A nanobody against 2-amino-4-hydroxy-6-hydroxymethyldihydropteridine pyrophosphokinase

One arginine, set in a target loop, met four residues of the starting nanobody: two aspartates paired with its charge, while a phenylalanine and an alanine lay against it. The target was 2-amino-4-hydroxy-6-hydroxymethyldihydropteridine pyrophosphokinase from Flavobacteriales, and the binder was a 117-residue VHH. All structures and outcomes described here were predicted by a model, and none was measured in an experiment.

Target sequence: MLYNHVVLLLGTNVGDKKKNIENAHVALYSVGLLIENHTIVLENQPVEFTSENLFFNQIIEAKTSLSPIELLKKIKKIEQDMGRKYAKPLDGEIYTDRLIDIDILYYNRINYVSKDLVIPHPRAFTRKFVLDLLSML

Starting binder: QVQLVESGGGLVQPGGSLRLSCAASRSIDSFLIVGWYRQAPGKERESVASHFVFGVIHYADSVKGRFTISRDNAKNTVYLQMNSLKPEDTAVYYCTTYDLAEFRRSWGQGTQVTVSS

Residues are numbered sequentially along each chain, without an antibody numbering scheme. Besides the arginine, R109, the target site included strands bearing H5, N37, E61 and Y106, and a helical face bearing F125, L131 and L134. Every replacement was made in the binder, on the best design so far, called the baseline.

1. With F54→L, Y98→W and D99→Q, predicted affinity was lower than at the start. The old side chains had packed on target P120, hydrogen-bonded to target E61 and paired with target R109, respectively. The new design could not be placed reliably, and no single replacement could be blamed.

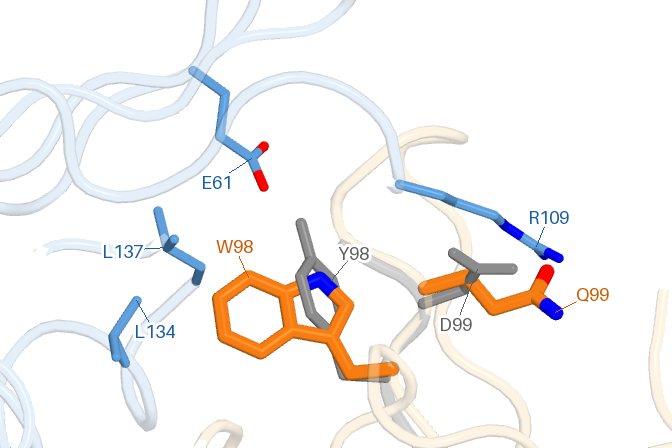
Y98→W and D99→Q, with old side chains in gray, new ones in orange, and target E61, R109, L134 and L137 in blue. Dashes in these pictures mark polar contacts in a single prediction; the text goes by what most predictions agree on, which may be fewer bonds.

2. F103→I, in CDR3, was expected to reduce affinity. The phenylalanine had covered target H5, V6, E61 and A62. Isoleucine may have lost that packing while offering the acid no polar partner, but the pose was too uncertain to tell.

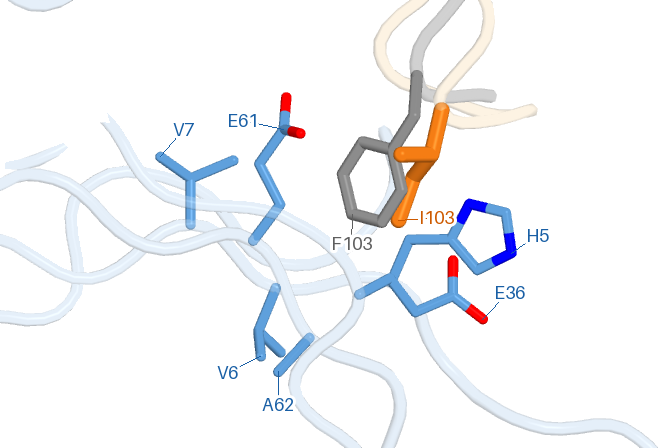
F103→I beside target H5, V6, E61 and A62.

3. V53→P, A101→E and F103→S gave much higher predicted affinity and became the baseline. P53 kept the packing on target Y106. E101 formed a salt bridge with target R109, while binder D99 lost its own. S103 exchanged aromatic packing for a hydrogen bond to target E61, and binder Y98 gained one to target N37. Better pairing of polar groups plausibly helped, although the credit belonged to the set.

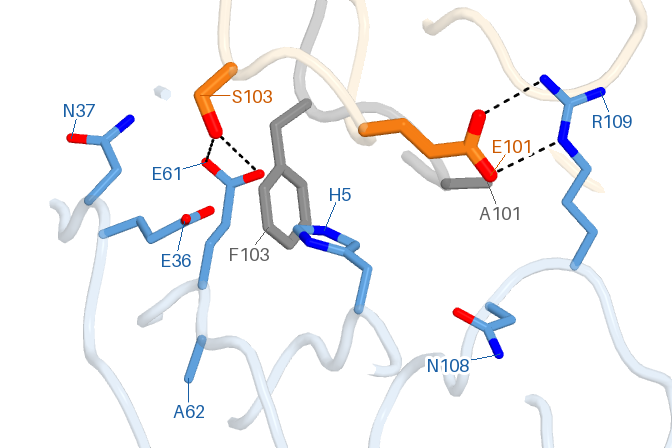
F103→S and A101→E with target H5, N37, E61 and R109.

4. Predicted affinity fell sharply with I33→T, S50→N and S103→L. Positions 33 and 50 made little contact before or after. L103 rested against target E36 and E61 without the serine's hydrogen bond, and a nonpolar group beside two acids may have been part of the cost.

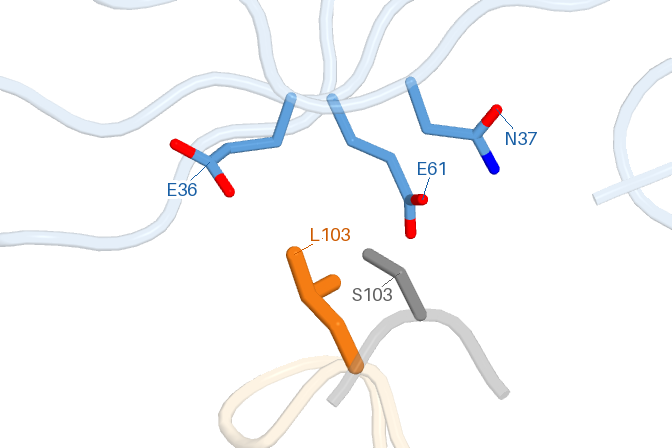
S103→L near target E36, N37 and E61.

5. Y98→L alone was expected to reduce affinity greatly. Leucine still touched target L137 but could not reproduce the tyrosine's hydrogen bonds to target N37 and E61. Binder Y37 also lost its bond to the backbone of target S135. Hydrophobic contact at position 98 was apparently not enough.

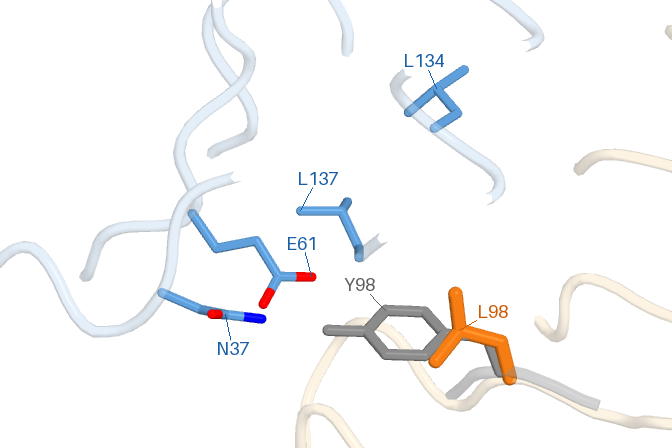
Y98→L among target N37, E61, L134 and L137.

6. P53→V, I57→T and E101→S left predicted affinity about the same, so the baseline stayed. Valine packed on target Y106 as proline had, and T57 only grazed target L131. Binder positions 101 and 29 both lost salt bridges to target R109. New contacts, including a hydrogen bond from binder S50 to target S135, may have compensated.

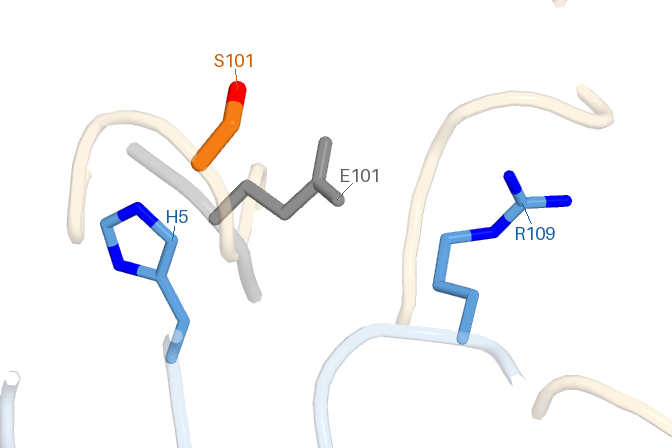
E101→S with target H5 and R109.

7. The design carrying S50→N, Y98→K and L100→V had lower predicted affinity. N50 gained a hydrogen bond to target S135, and K98 formed a salt bridge with target E61. However, the tyrosine's bond to target N37 disappeared, as did the backbone bond from position 100 to target H5. The new polar pairs seemingly did not repay these losses.

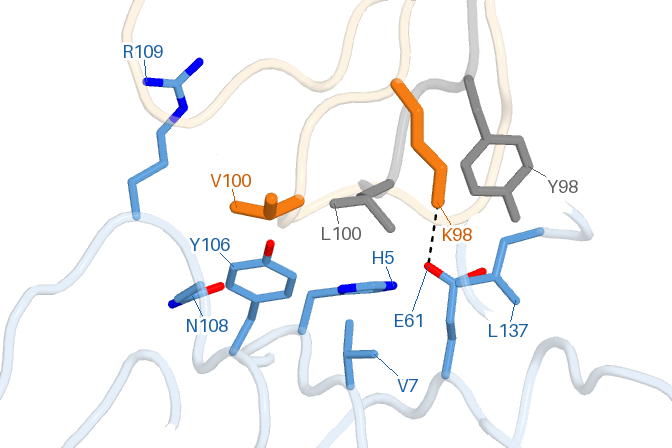
L100→V and Y98→K near target H5, E61, Y106 and L137.

8. F54→Y, in CDR2, lowered predicted affinity. Phenylalanine had nestled among target Y106, R109, N111 and P120. Tyrosine instead hydrogen-bonded to the backbone of target P120 and packed on P120, P122 and F125. The pose shifted and binder Y98 lost its bond to target N37, suggesting that accommodating one hydroxyl disturbed contacts elsewhere.

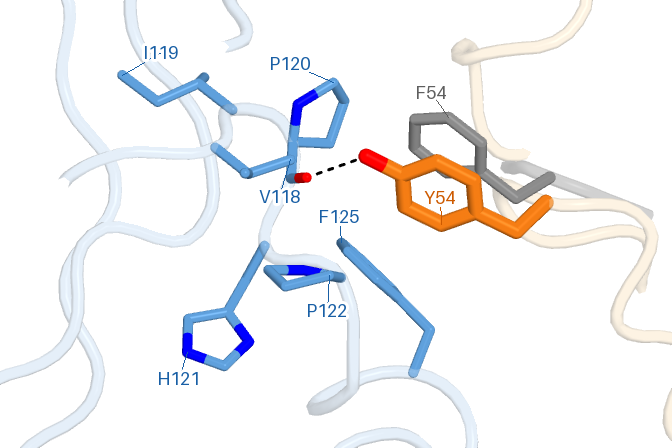
F54→Y beside target P120, P122 and F125, with the old binder laid onto the new pose.

9. L32→F, in CDR1, was expected to enhance affinity and was carried into the baseline. Leucine had made no consistent contact, whereas phenylalanine reached target V7, Y106, L134 and L137. The larger ring probably filled a hydrophobic patch between the strands and the helical face. At target R109, binder D29 and F31 traded a salt bridge and packing for backbone hydrogen bonds.

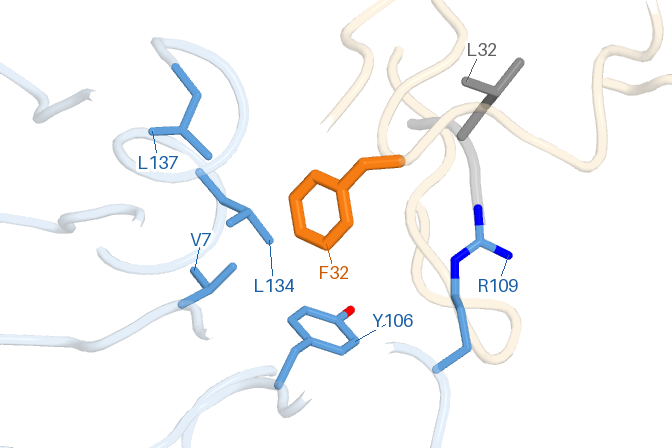
L32→F among target V7, Y106, L134 and L137.

10. Predicted affinity was much lower after V56→P. Both residues packed on target F125, so the local contact did not explain the result. Proline restricts the backbone and may have altered how the loops sat: binder F32 lost target V7, and the CDR1 backbone bonds to target R109 disappeared.

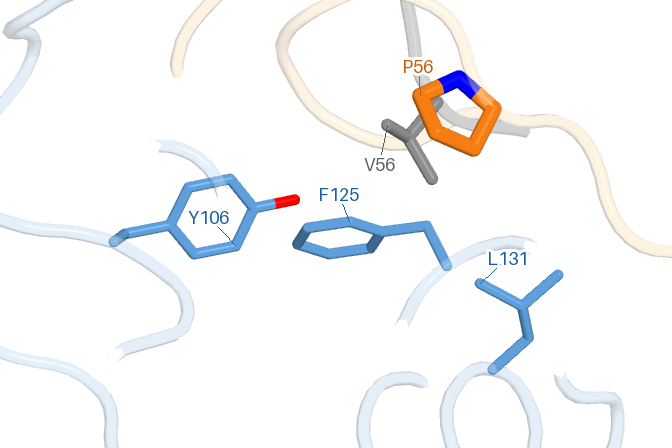
V56→P near target Y106, F125 and L131.

11. Y98→W, now on its own, was expected to reduce affinity substantially. Tryptophan packed broadly on target H5, V7, E61, L134 and L137, but made neither of the tyrosine's hydrogen bonds. Binder F32 also lost target L134 and L137, as though the two rings competed for one patch.

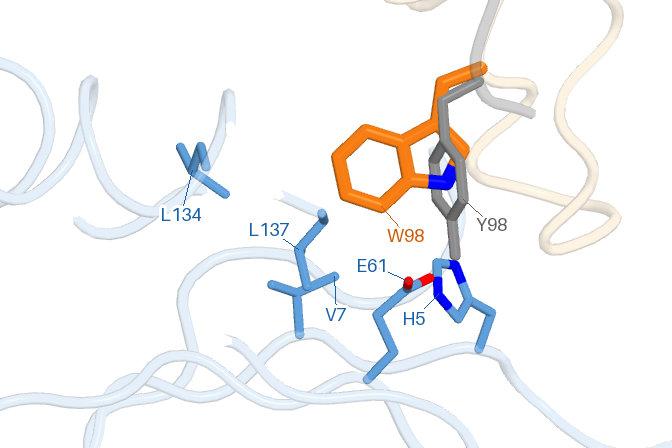
Y98→W with target H5, V7, E61, L134 and L137, the old binder superimposed on the new pose.

12. Together, P53→V, Y98→F and L100→D gave far lower predicted affinity. No dependable pose emerged, leaving only chemical inference. F98 lacked the hydroxyl that had bonded to target N37 and E61, and D100 put a negative charge where leucine had lain against that same glutamate.

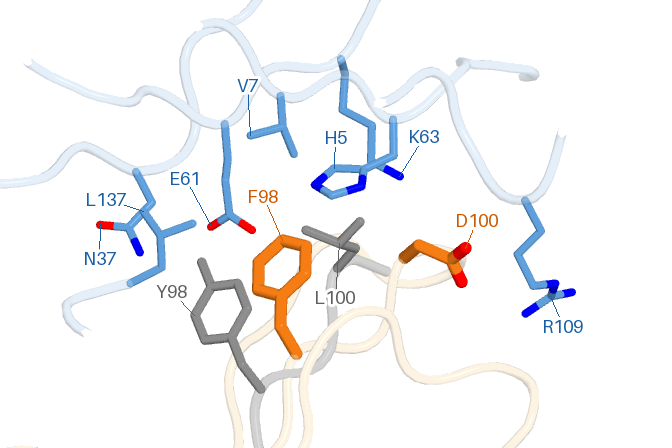
L100→D and Y98→F near target H5, N37, E61 and L137.

13. Predicted affinity was essentially unchanged by D29→E, and the baseline kept its aspartate. Both residues made a backbone hydrogen bond with target R109, a contact that probably depended little on side-chain length.

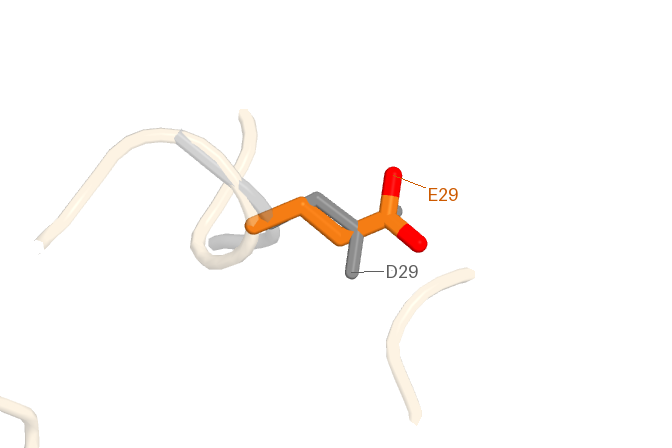
D29→E, with no target residue close enough to be drawn.

14. D29→V, S30→A and F54→I were expected to reduce affinity. V29 retained the backbone bond with target R109, and A30 added another. I54 still touched target N111 and P120 but no longer Y106, R109 or I110. That smaller footprint was a likely cause, though it was not tested alone.

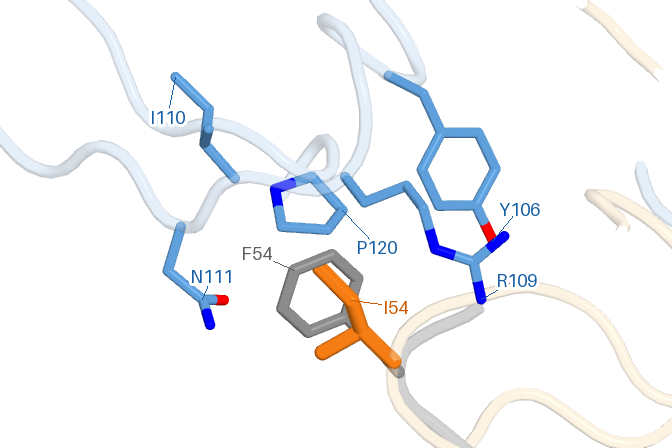
F54→I among target Y106, R109, I110, N111 and P120.

15. A large drop in predicted affinity followed V56→L, H58→V and S103→R. L56 stayed on target F125, but V58 lost the histidine's hydrogen bond to target D132. Despite its charge, R103 did not pair with target E61, contacting target Y3 and K63 instead. The pose shifted and binder F32 left target L134 and L137, so several losses may have combined.

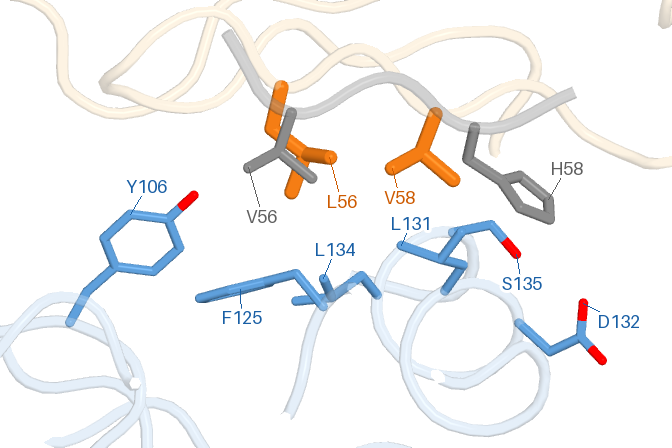
H58→V and V56→L beside target F125, L131, D132 and S135.

16. For V56→A, E101→S and E102→A, predicted affinity was much lower. Position 56 moved from target F125 to L131. E101 had been hydrogen-bonded to target H5 in this baseline, whereas S101 bonded to target R109. Position 102 made little contact either way. The shorter side chains may have braced the binder less well, since the pose shifted.

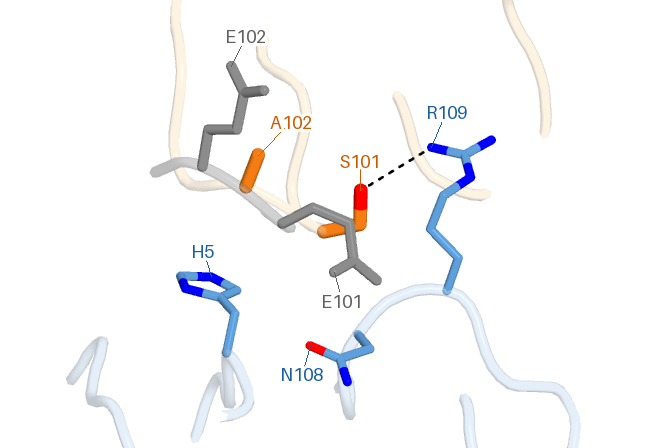
E101→S and E102→A near target H5, N108 and R109, with the old binder laid onto the new pose.

17. H58→Y, L100→F and R105→Y were expected to reduce affinity markedly. H58 had bonded to target D132, L100 had packed on target H5 and E61, and R105 had bonded to the backbone of target S135 and L137. The bulky rings may not have fitted these places, but there was no reliable pose to confirm it.

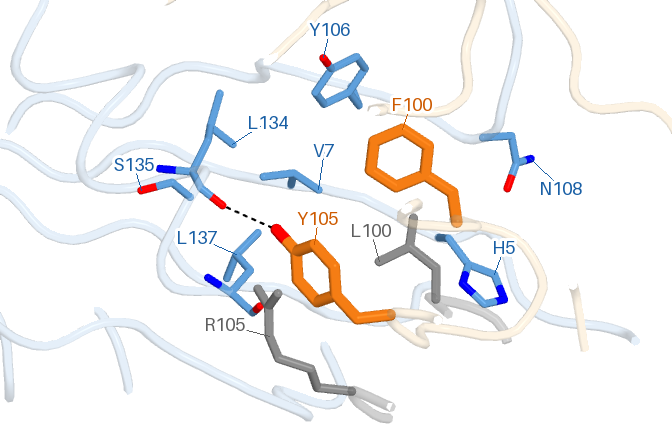
L100→F and R105→Y with target H5, Y106, S135 and L137.

The best design overall was design 9, which carried L32→F, V53→P, A101→E and F103→S. Its predicted affinity was far higher than that of the start, and its interface was modelled with confidence.

Final binder: QVQLVESGGGLVQPGGSLRLSCAASRSIDSFFIVGWYRQAPGKERESVASHFPFGVIHYADSVKGRFTISRDNAKNTVYLQMNSLKPEDTAVYYCTTYDLEESRRSWGQGTQVTVSS

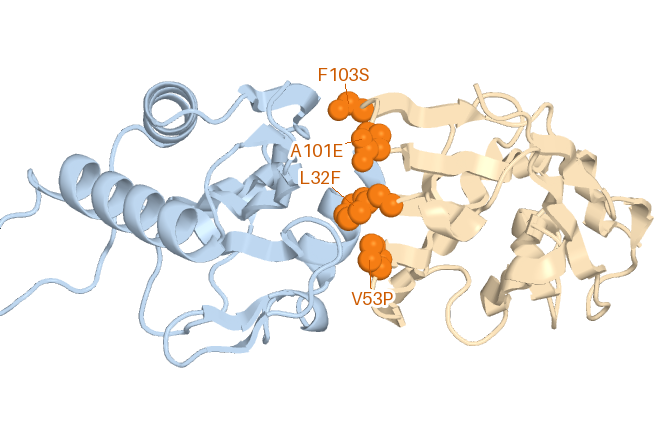
The final complex, with the target in pale blue, the binder in pale orange and the side chains that differ from the start as orange spheres.

Against this target, the predictions favored three aromatic anchors on the binder. F32 covered the hydrophobic patch of target V7, Y106, L134 and L137, and was the only gain traced to a single replacement. F54 spanned target Y106 and the neighbouring loops. Y98 combined packing with hydrogen bonds to target N37 and E61, and every design that replaced it had lower predicted affinity.

Around these anchors, with evidence mostly from combined replacements, the predictions favored a small polar residue at binder position 103 facing target E61, valine at 56 against target F125, and histidine at 58 beside target D132. They also favored keeping binder L100 and R105, while position 29 accepted either acid. They disfavored proline at 56, aliphatic side chains at 103, and extra bulk or hydroxyls that won new contacts at the expense of existing anchors.